# A helical minibinder on an imelysin-like domain

The surface covered by this binder is a group of helices and loops on an imelysin-like domain-containing protein from Alphaproteobacteria. Aromatic rings lie among its charged side chains, offering both nonpolar packing and salt bridges. All structures and binding outcomes described here come from computational prediction, not from measurement.

Target sequence: MMRYELLSLAAPLAAGQGAMAEQAPECPQVEAACILSDAWSAALVLPPEKLTRVKPLFLEIAALSGQSGLLQAWQAKLGPGEPWPRPAYRDFGWEKAEPVLRAEGVEGLISKARHKQAPLDFARGDALLAAGKYLADTDEEGAARLNEALLDLAATASDFEGPDLAHAASELAMYRCDLATFDRARSRTHAPNSLRFAIWRARITGDVLALRSRIRDEADDTDTRHVRQVLGGYRAILELDYCS

Starting binder, 75 residues in four helices: MSESDEEYREEMRSLYDKALAVAEKKGIEGILQESEYDPDDPEEEAQYYEKMVQRFMNYFGLDDDDELEDYLEEN

The two are predicted to dock like this:
Amino acid sequence: MMRYELLSLAAPLAAGQGAMAEQAPECPQVEAACILSDAWSAALVLPPEKLTRVKPLFLEIAALSGQSGLLQAWQAKLGPGEPWPRPAYRDFGWEKAEPVLRAEGVEGLISKARHKQAPLDFARGDALLAAGKYLADTDEEGAARLNEALLDLAATASDFEGPDLAHAASELAMYRCDLATFDRARSRTHAPNSLRFAIWRARITGDVLALRSRIRDEADDTDTRHVRQVLGGYRAILELDYCS
Amino acid sequence: MSESDEEYREEMRSLYDKALAVAEKKGIEGILQESEYDPDDPEEEAQYYEKMVQRFMNYFGLDDDDELEDYLEEN
């Protein structure tokens, strides 16, 4: 592939370091060309018949990198993608939180969540998360209070709900740019060391080089789902709205 | 009840059933259940299925619909 190899060779200092010739493993920048080269190398571990499953995500990375000529060349090489049906998810957390928040404030919302009172029964985590996001820019104290409430609930909930509530607490902490709360909440989730949490942590810290290194460690796996997660990481490097 | 609401309910039930089948094979069907909840409104039932599928995704570290779809087909 001329485009990929030219991108790697267009960073000759990295190519001269003796790692993998098709990849510049110490491309010292996190500029778009380095990220695109990493993404291409990660996708190449898939056999050709599976490349269509990652094509849309890869094309997003190419577009975000601003490499229009490479994008056109890569579209021609990847062949037709096969679309998969996608669920029409509805984010109902705010729908459930808003009436309670308006009528009873933050403490009323927490009380209903604690007691699993309608409308906050099965969706109490989603409701507190949505309310916390709503308040994050205008009432930081209220958002922080909701974040701690999610952690308190996680500590007393069932073995399956608890880690899910911790996941919501991690997401709220990431939105609030609160690293300490994020790490506490993440440690209580089902998958505290997942790439998703590495991405969210990098959003808080701004440490893009650490994230890039973490993504490259994941790229040793040839499972299609795992390759999609790795590509999602490279997309995130290019598109996240970092706290710093 | 609109046609798009009925599509939402059918999609969430279908996705829930697929996730439940995988969870049962792995011995963790409890991730998709809330034993004290019994929705009697069709819209709330669909939201419950969506929430349970989200818990499934969080359990397996699935970040989006494409990852979920691949996981369900492979398991």

Each mutant is made from, and compared with, the template, meaning the best design so far. Substitutions are always in the binder.

## Helix 1 and the approach to helix 4

Tyr8→Gln + Tyr37→Ile + Leu62→Asp + Asp63→Thr is predicted to bind far worse than the starting template. The original tyrosines rest against target Ala88 and Arg90, and Asp121 and Phe122, respectively. Leu62 meets target Arg225, and Asp63 pairs with target Arg196. The mutant cannot be placed reliably, so its own contacts are unknown.

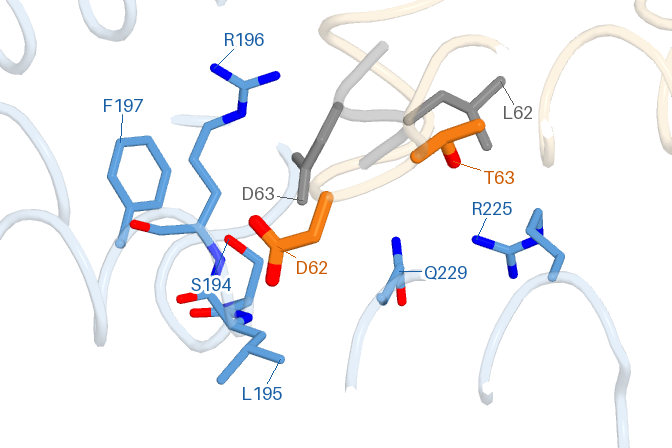
Leu62→Asp + Asp63→Thr overlaid on the template's pose near target Arg196 and Arg225, with old side chains gray, new ones orange and target residues blue. These views use one predicted model apiece and draw its polar contacts as dashes; the text goes by what most predictions agree on, which may be fewer bonds.

Gln47→Met + Leu62→Ala + Asp65→Gln + Asp66→Glu is expected to reduce affinity greatly. In the template, Gln47 and Asp65 hydrogen-bond to target Lys96 and Tyr89, and Asp66 forms a salt bridge with target Arg228. Changing the polarity or reach of these side chains could disturb such pairings, but no dependable binding geometry emerges.

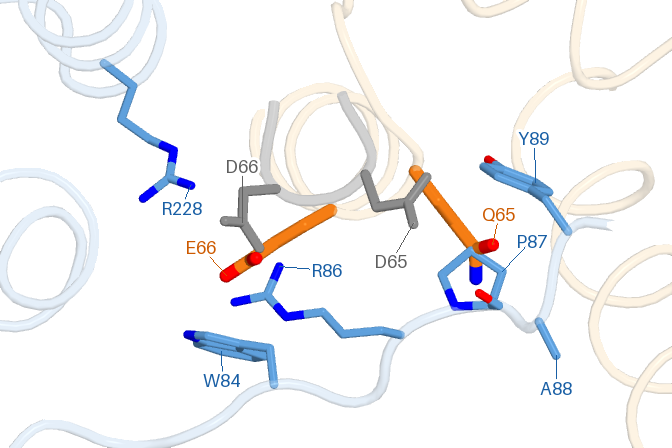
Asp65→Gln + Asp66→Glu overlaid on the template's pose near target Pro87, Tyr89 and Arg228.

Tyr8→Ser + Glu11→Ile is predicted to be harmless but no improvement, and is not kept. Ser8 gives up the ring's packing and takes over Glu11's hydrogen bond to the backbone of target Ala88. Ile11 lies along target Pro85, Arg86 and Pro87. These contacts may offset the losses, which include binder Asp5's salt bridge to target Arg90.

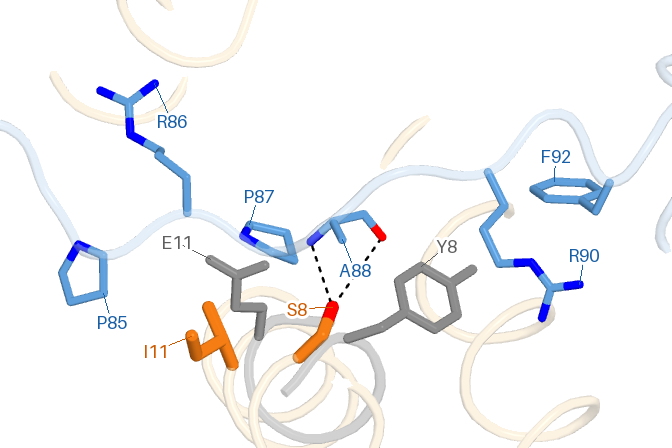
Tyr8→Ser + Glu11→Ile beside target Pro85 through Ala88 and Arg90.

With Glu11→Lys + Glu69→Asp, expected affinity is about unchanged, and the template stays. Lys11 trades the bond to target Ala88 for packing against Pro87, while the shorter Asp69 loses touch with target Trp84. Neither original contact seems essential.

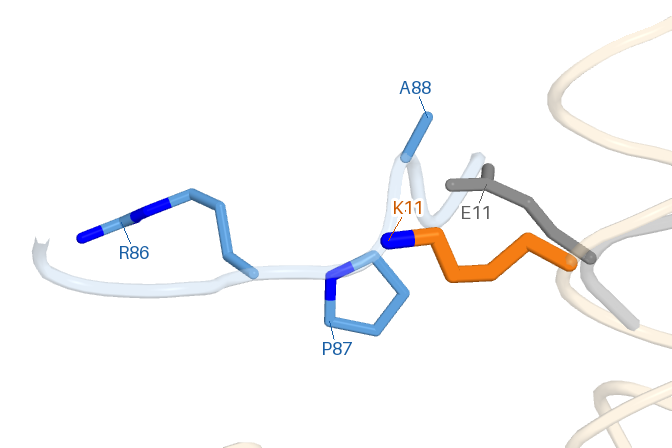
Glu11→Lys beside target Arg86, Pro87 and Ala88.

## Helix 3 and the acidic patch

Tyr8→His + Glu44→Thr + Lys51→Pro + Glu73→Asp is predicted to be very harmful. Pro51 still touches target Phe122 but cannot reproduce lysine's salt bridges to target Asp126 and Asp164, and proline may also distort the helix. Asp73 no longer pairs with target Arg53. His8 shifts to target Pro87 and Tyr89, and Thr44 loses only marginal contact.

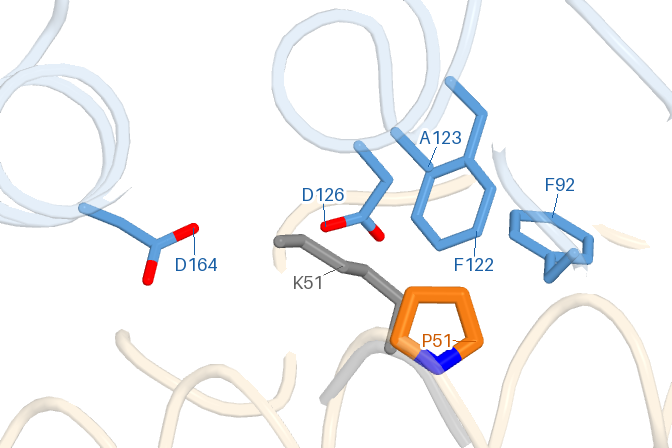
Lys51→Pro among target Phe92, Phe122, Asp126 and Asp164.

For Leu15→Arg + Glu34→Ala + Arg55→Glu + Glu69→Phe, the prediction is much worse binding, with no trustworthy placement. The original residues contact target Pro87 and Tyr89 (Leu15), Lys116 (Glu34), Glu161 and Asp164 (Arg55), and Trp84 (Glu69). Glu55 would face acidic neighbors, making repulsion one plausible cause.

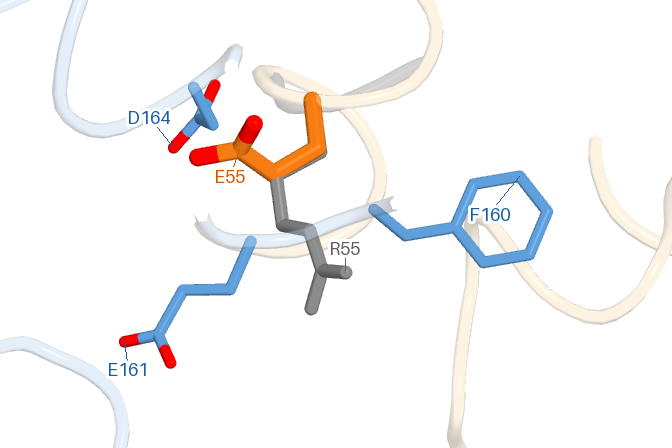
Arg55→Glu overlaid on the template's pose near target Phe160, Glu161 and Asp164.

Arg55→Lys + Tyr59→Ala is also expected to reduce affinity sharply, leaving the complex poorly defined. Lysine preserves the charge beside target Glu161 and Asp164, while alanine removes the ring that lay against target His190. Charge alone is evidently insufficient: arginine's shape, the tyrosine ring or both may matter.

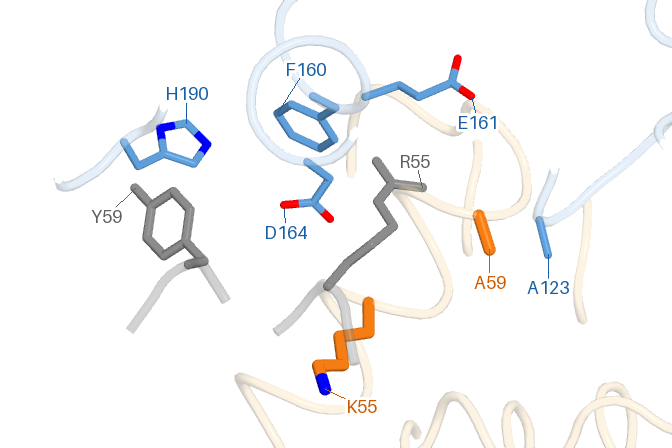
Arg55→Lys + Tyr59→Ala with target Glu161, Asp164 and His190.

Lys51→Tyr + Asn58→Met is predicted to bind far worse, again without a settled orientation. Tyrosine lacks the charge that engages target Asp126 and Asp164, and methionine lacks the amide that hydrogen-bonds to target Asp164 and His167. This patch appears to need polar, complementary partners.

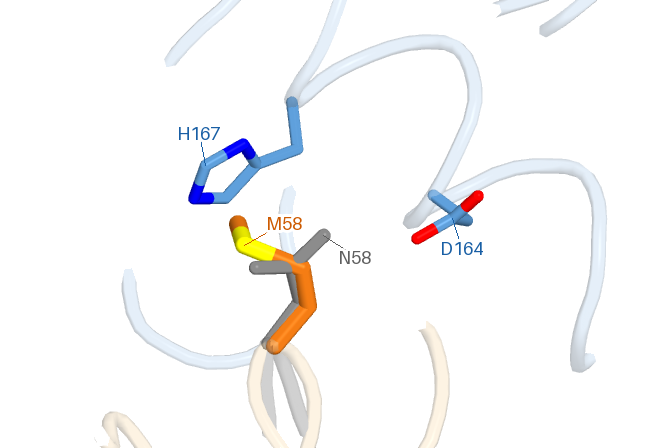
Asn58→Met overlaid on the template's pose near target Asp164 and His167.

## The binder's loops and their neighboring helices

Glu36→Lys + Glu50→Gln is expected to enhance affinity and becomes the template. Position 36, previously without a stable contact, now hydrogen-bonds through its backbone to target Asp121. Gln50 retains glutamate's packing on target Tyr89 and Phe92 and its bond to the Arg90 backbone, and adds packing against Arg90. Binder Glu34 leaves target Lys116 and the like-charged Glu161 to bond with Ser158. A better-seated loop, or less negative charge overall, may explain the gain.

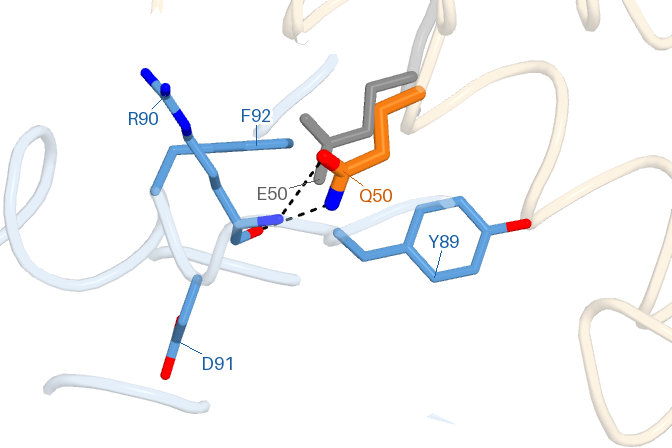
Glu50→Gln beside target Tyr89, Arg90 and Phe92.

Glu34→Arg + Glu67→Met is predicted to be harmful. Arg34 forfeits the bond to target Ser158, and binder Lys36 lets go of target Asp121. Met67 still touches target Gln229, but loses glutamate's hydrogen bond to it and its packing on target Arg225. Either site could be responsible.

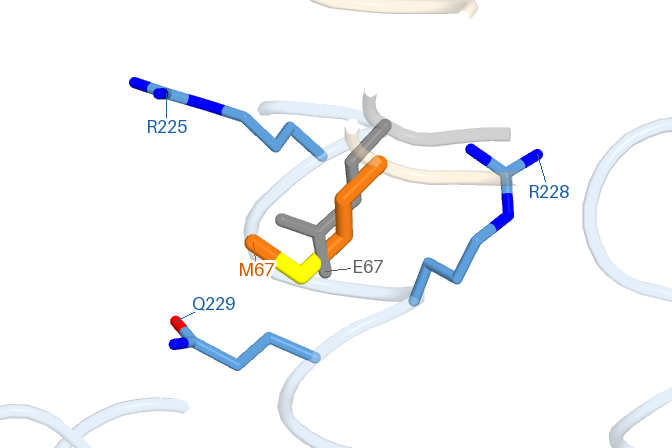
Glu67→Met near target Arg225, Arg228 and Gln229.

Arg9→Ala + Ser35→Gly + Asp63→Met + Asp65→Phe is predicted to bind better, and all four substitutions pass into the template. Met63 gives up the salt bridge to target Arg196, keeps the backbone hydrogen bond, and extends its packing to target Leu195, Ile199 and Gln229. A flexible nonpolar side chain plausibly suits that partly hydrophobic site. Phe65 lies against target Pro87 and Tyr89 without aspartate's hydrogen bond. Gly35 only grazes target Phe122, where serine packed, and position 9 has no steady contact in either form. Individual contributions cannot be separated.

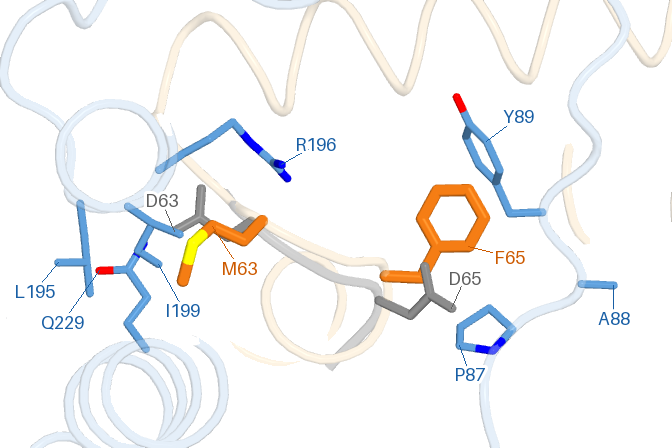
Asp63→Met + Asp65→Phe with target Pro87, Tyr89, Leu195, Arg196 and Ile199.

## Around target Phe160 and Arg225

Asp5→Thr + Glu11→Gly + Gly35→Ala + Tyr71→Met is expected to reduce affinity. Thr5 loses the salt bridge to target Arg90. Ala35 makes no lasting contact, and neighboring Lys36 loses its bond to target Asp121. Gly11 remains marginal and Met71 keeps tyrosine's contact with target Arg225, so the lost polar pairings offer a possible explanation.

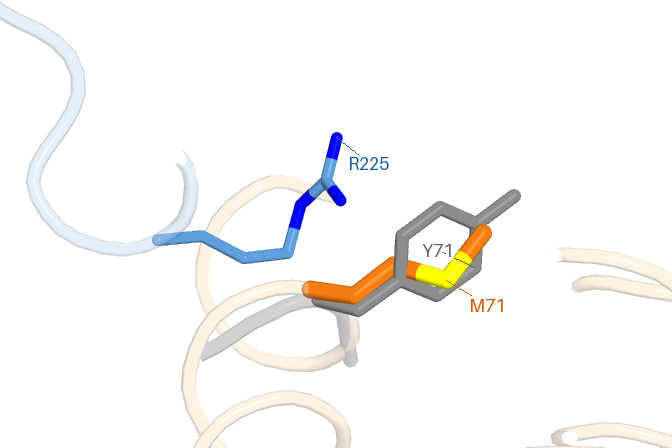
Tyr71→Met against target Arg225.

Worse binding is predicted for Tyr8→Glu + Ile31→Ser + Gln47→Val + Tyr71→His. Val47 stays against target Phe92 and Phe122 but cannot hydrogen-bond to Lys96. Glu8 moves from target Arg90 to Ala88, Ser31 offers target Phe160 less nonpolar surface, and His71 scarcely reaches target Arg225. Several modest losses may add up.

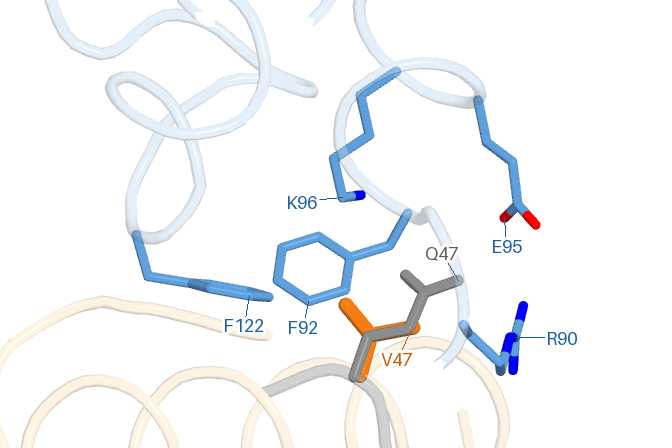
Gln47→Val among target Phe92, Lys96 and Phe122.

Gly30→Met + Tyr71→Thr is predicted to be harmful. Methionine packs against target Phe160, which glycine hardly reached, but threonine largely withdraws from target Arg225. The new packing may fail to repay the missing ring, or the binder's fold may favor glycine at position 30.

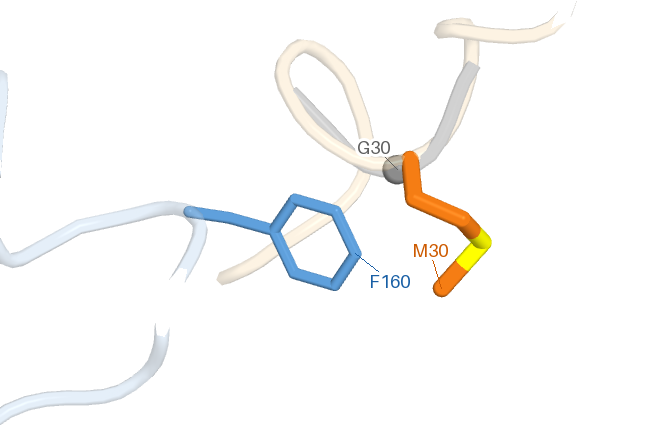
Gly30→Met beside target Phe160.

## Target His190, Phe122 and the binder's C-terminus

Tyr59→Leu + Leu62→Gln is expected to reduce affinity greatly. Leu59 still meets target His190. Gln62 leaves target Arg225, hydrogen-bonds to His167 and Ser194, and packs against Arg196 and Phe197. These local contacts do not explain the loss, although farther away binder Lys36 and Tyr37 lose their holds on target Asp121 and Phe122.

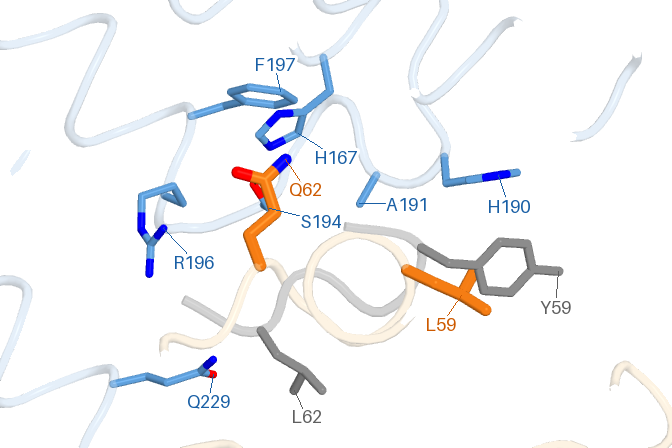
Tyr59→Leu + Leu62→Gln with target His167, His190, Ser194, Arg196 and Phe197.

Tyr48→Glu + Glu74→Asn is predicted to bind much worse. Glu48 remains against target Phe122 but presents a carboxylate in place of a ring, and binder Tyr37 and Glu44 lose their packing there. Asn74 escapes the like charge of target Asp223 at the cost of a salt bridge to Arg225. Disruption of the aromatic cluster may contribute.

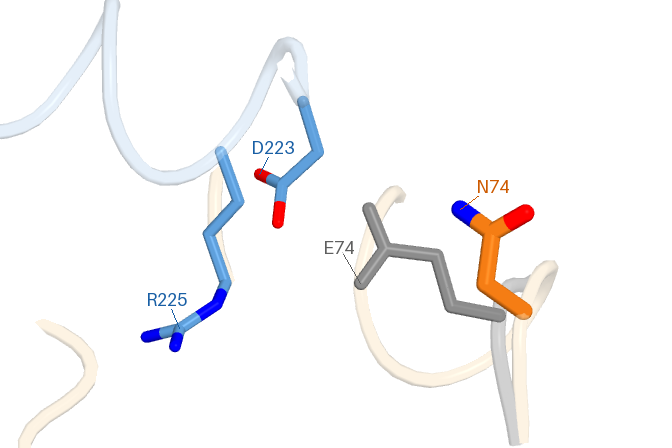
Glu74→Asn near target Asp223 and Arg225.

Reduced affinity is expected from Gly30→Arg + Gln47→Arg + Glu67→Tyr + Glu74→Ala. Arg47 bonds to the target backbone at Pro119 and Phe122, but sets a positive charge beside target Lys96, glutamine's former partner. Tyr67 loses the hydrogen bond to target Gln229, and Ala74 the salt bridge to target Arg225. Binder Lys36 and Tyr37 again lose their holds. Arg30's new packing on target Phe160 apparently does not compensate.

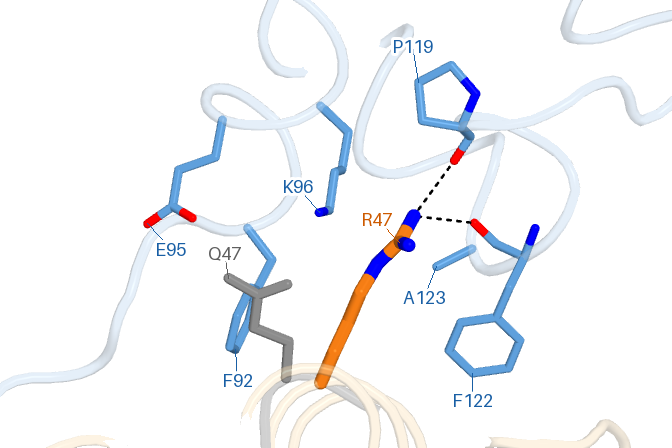
Gln47→Arg among target Phe92, Lys96, Pro119 and Phe122.

## The whole interface

The best design carries Arg9→Ala + Ser35→Gly + Glu36→Lys + Glu50→Gln + Asp63→Met + Asp65→Phe. It is predicted to bind far better than the starting binder, with a confidently modelled interface.

Final sequence: MSESDEEYAEEMRSLYDKALAVAEKKGIEGILQEGKYDPDDPEEEAQYYQKMVQRFMNYFGLMDFDELEDYLEEN

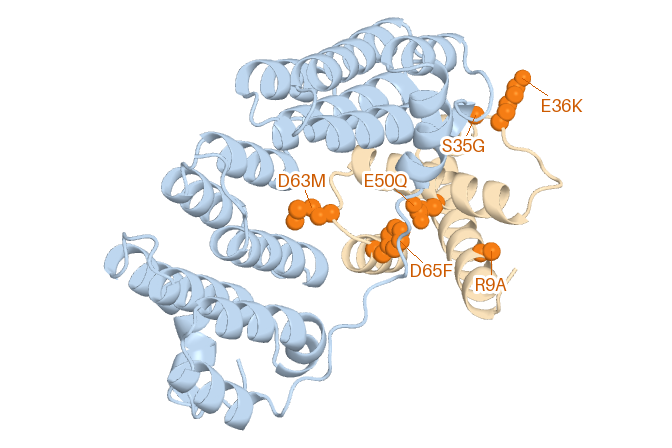
The final complex, with the target pale blue, the binder pale orange and side chains that differ from the start as orange spheres.

The predictions favor a binder anchored by helix 3, though every positional preference is inferred from grouped substitutions. Binder Lys51 and Arg55 supply positive charge to target Asp126 and Asp164, while the amides of Gln47, Gln50 and Asn58 supply hydrogen bonds. Aromatic Tyr37 and Tyr48 cover target Phe122, and Tyr59 covers target His190.

On the flanks, the predictions favor a loop that holds Lys36's backbone against target Asp121, nonpolar side chains at binder positions 62, 63 and 65, and acidic helix 4 residues facing target Arg53, Arg225, Arg228 and Gln229, alongside Tyr71. Binder positions 8, 11 and 69 tolerate some change.

They disfavor proline or new acidic residues on the binding face of helix 3, positive charge beside target Lys96, replacement of binder Tyr59 or Leu62, and new contacts gained at the expense of those with target Asp121 and Phe122.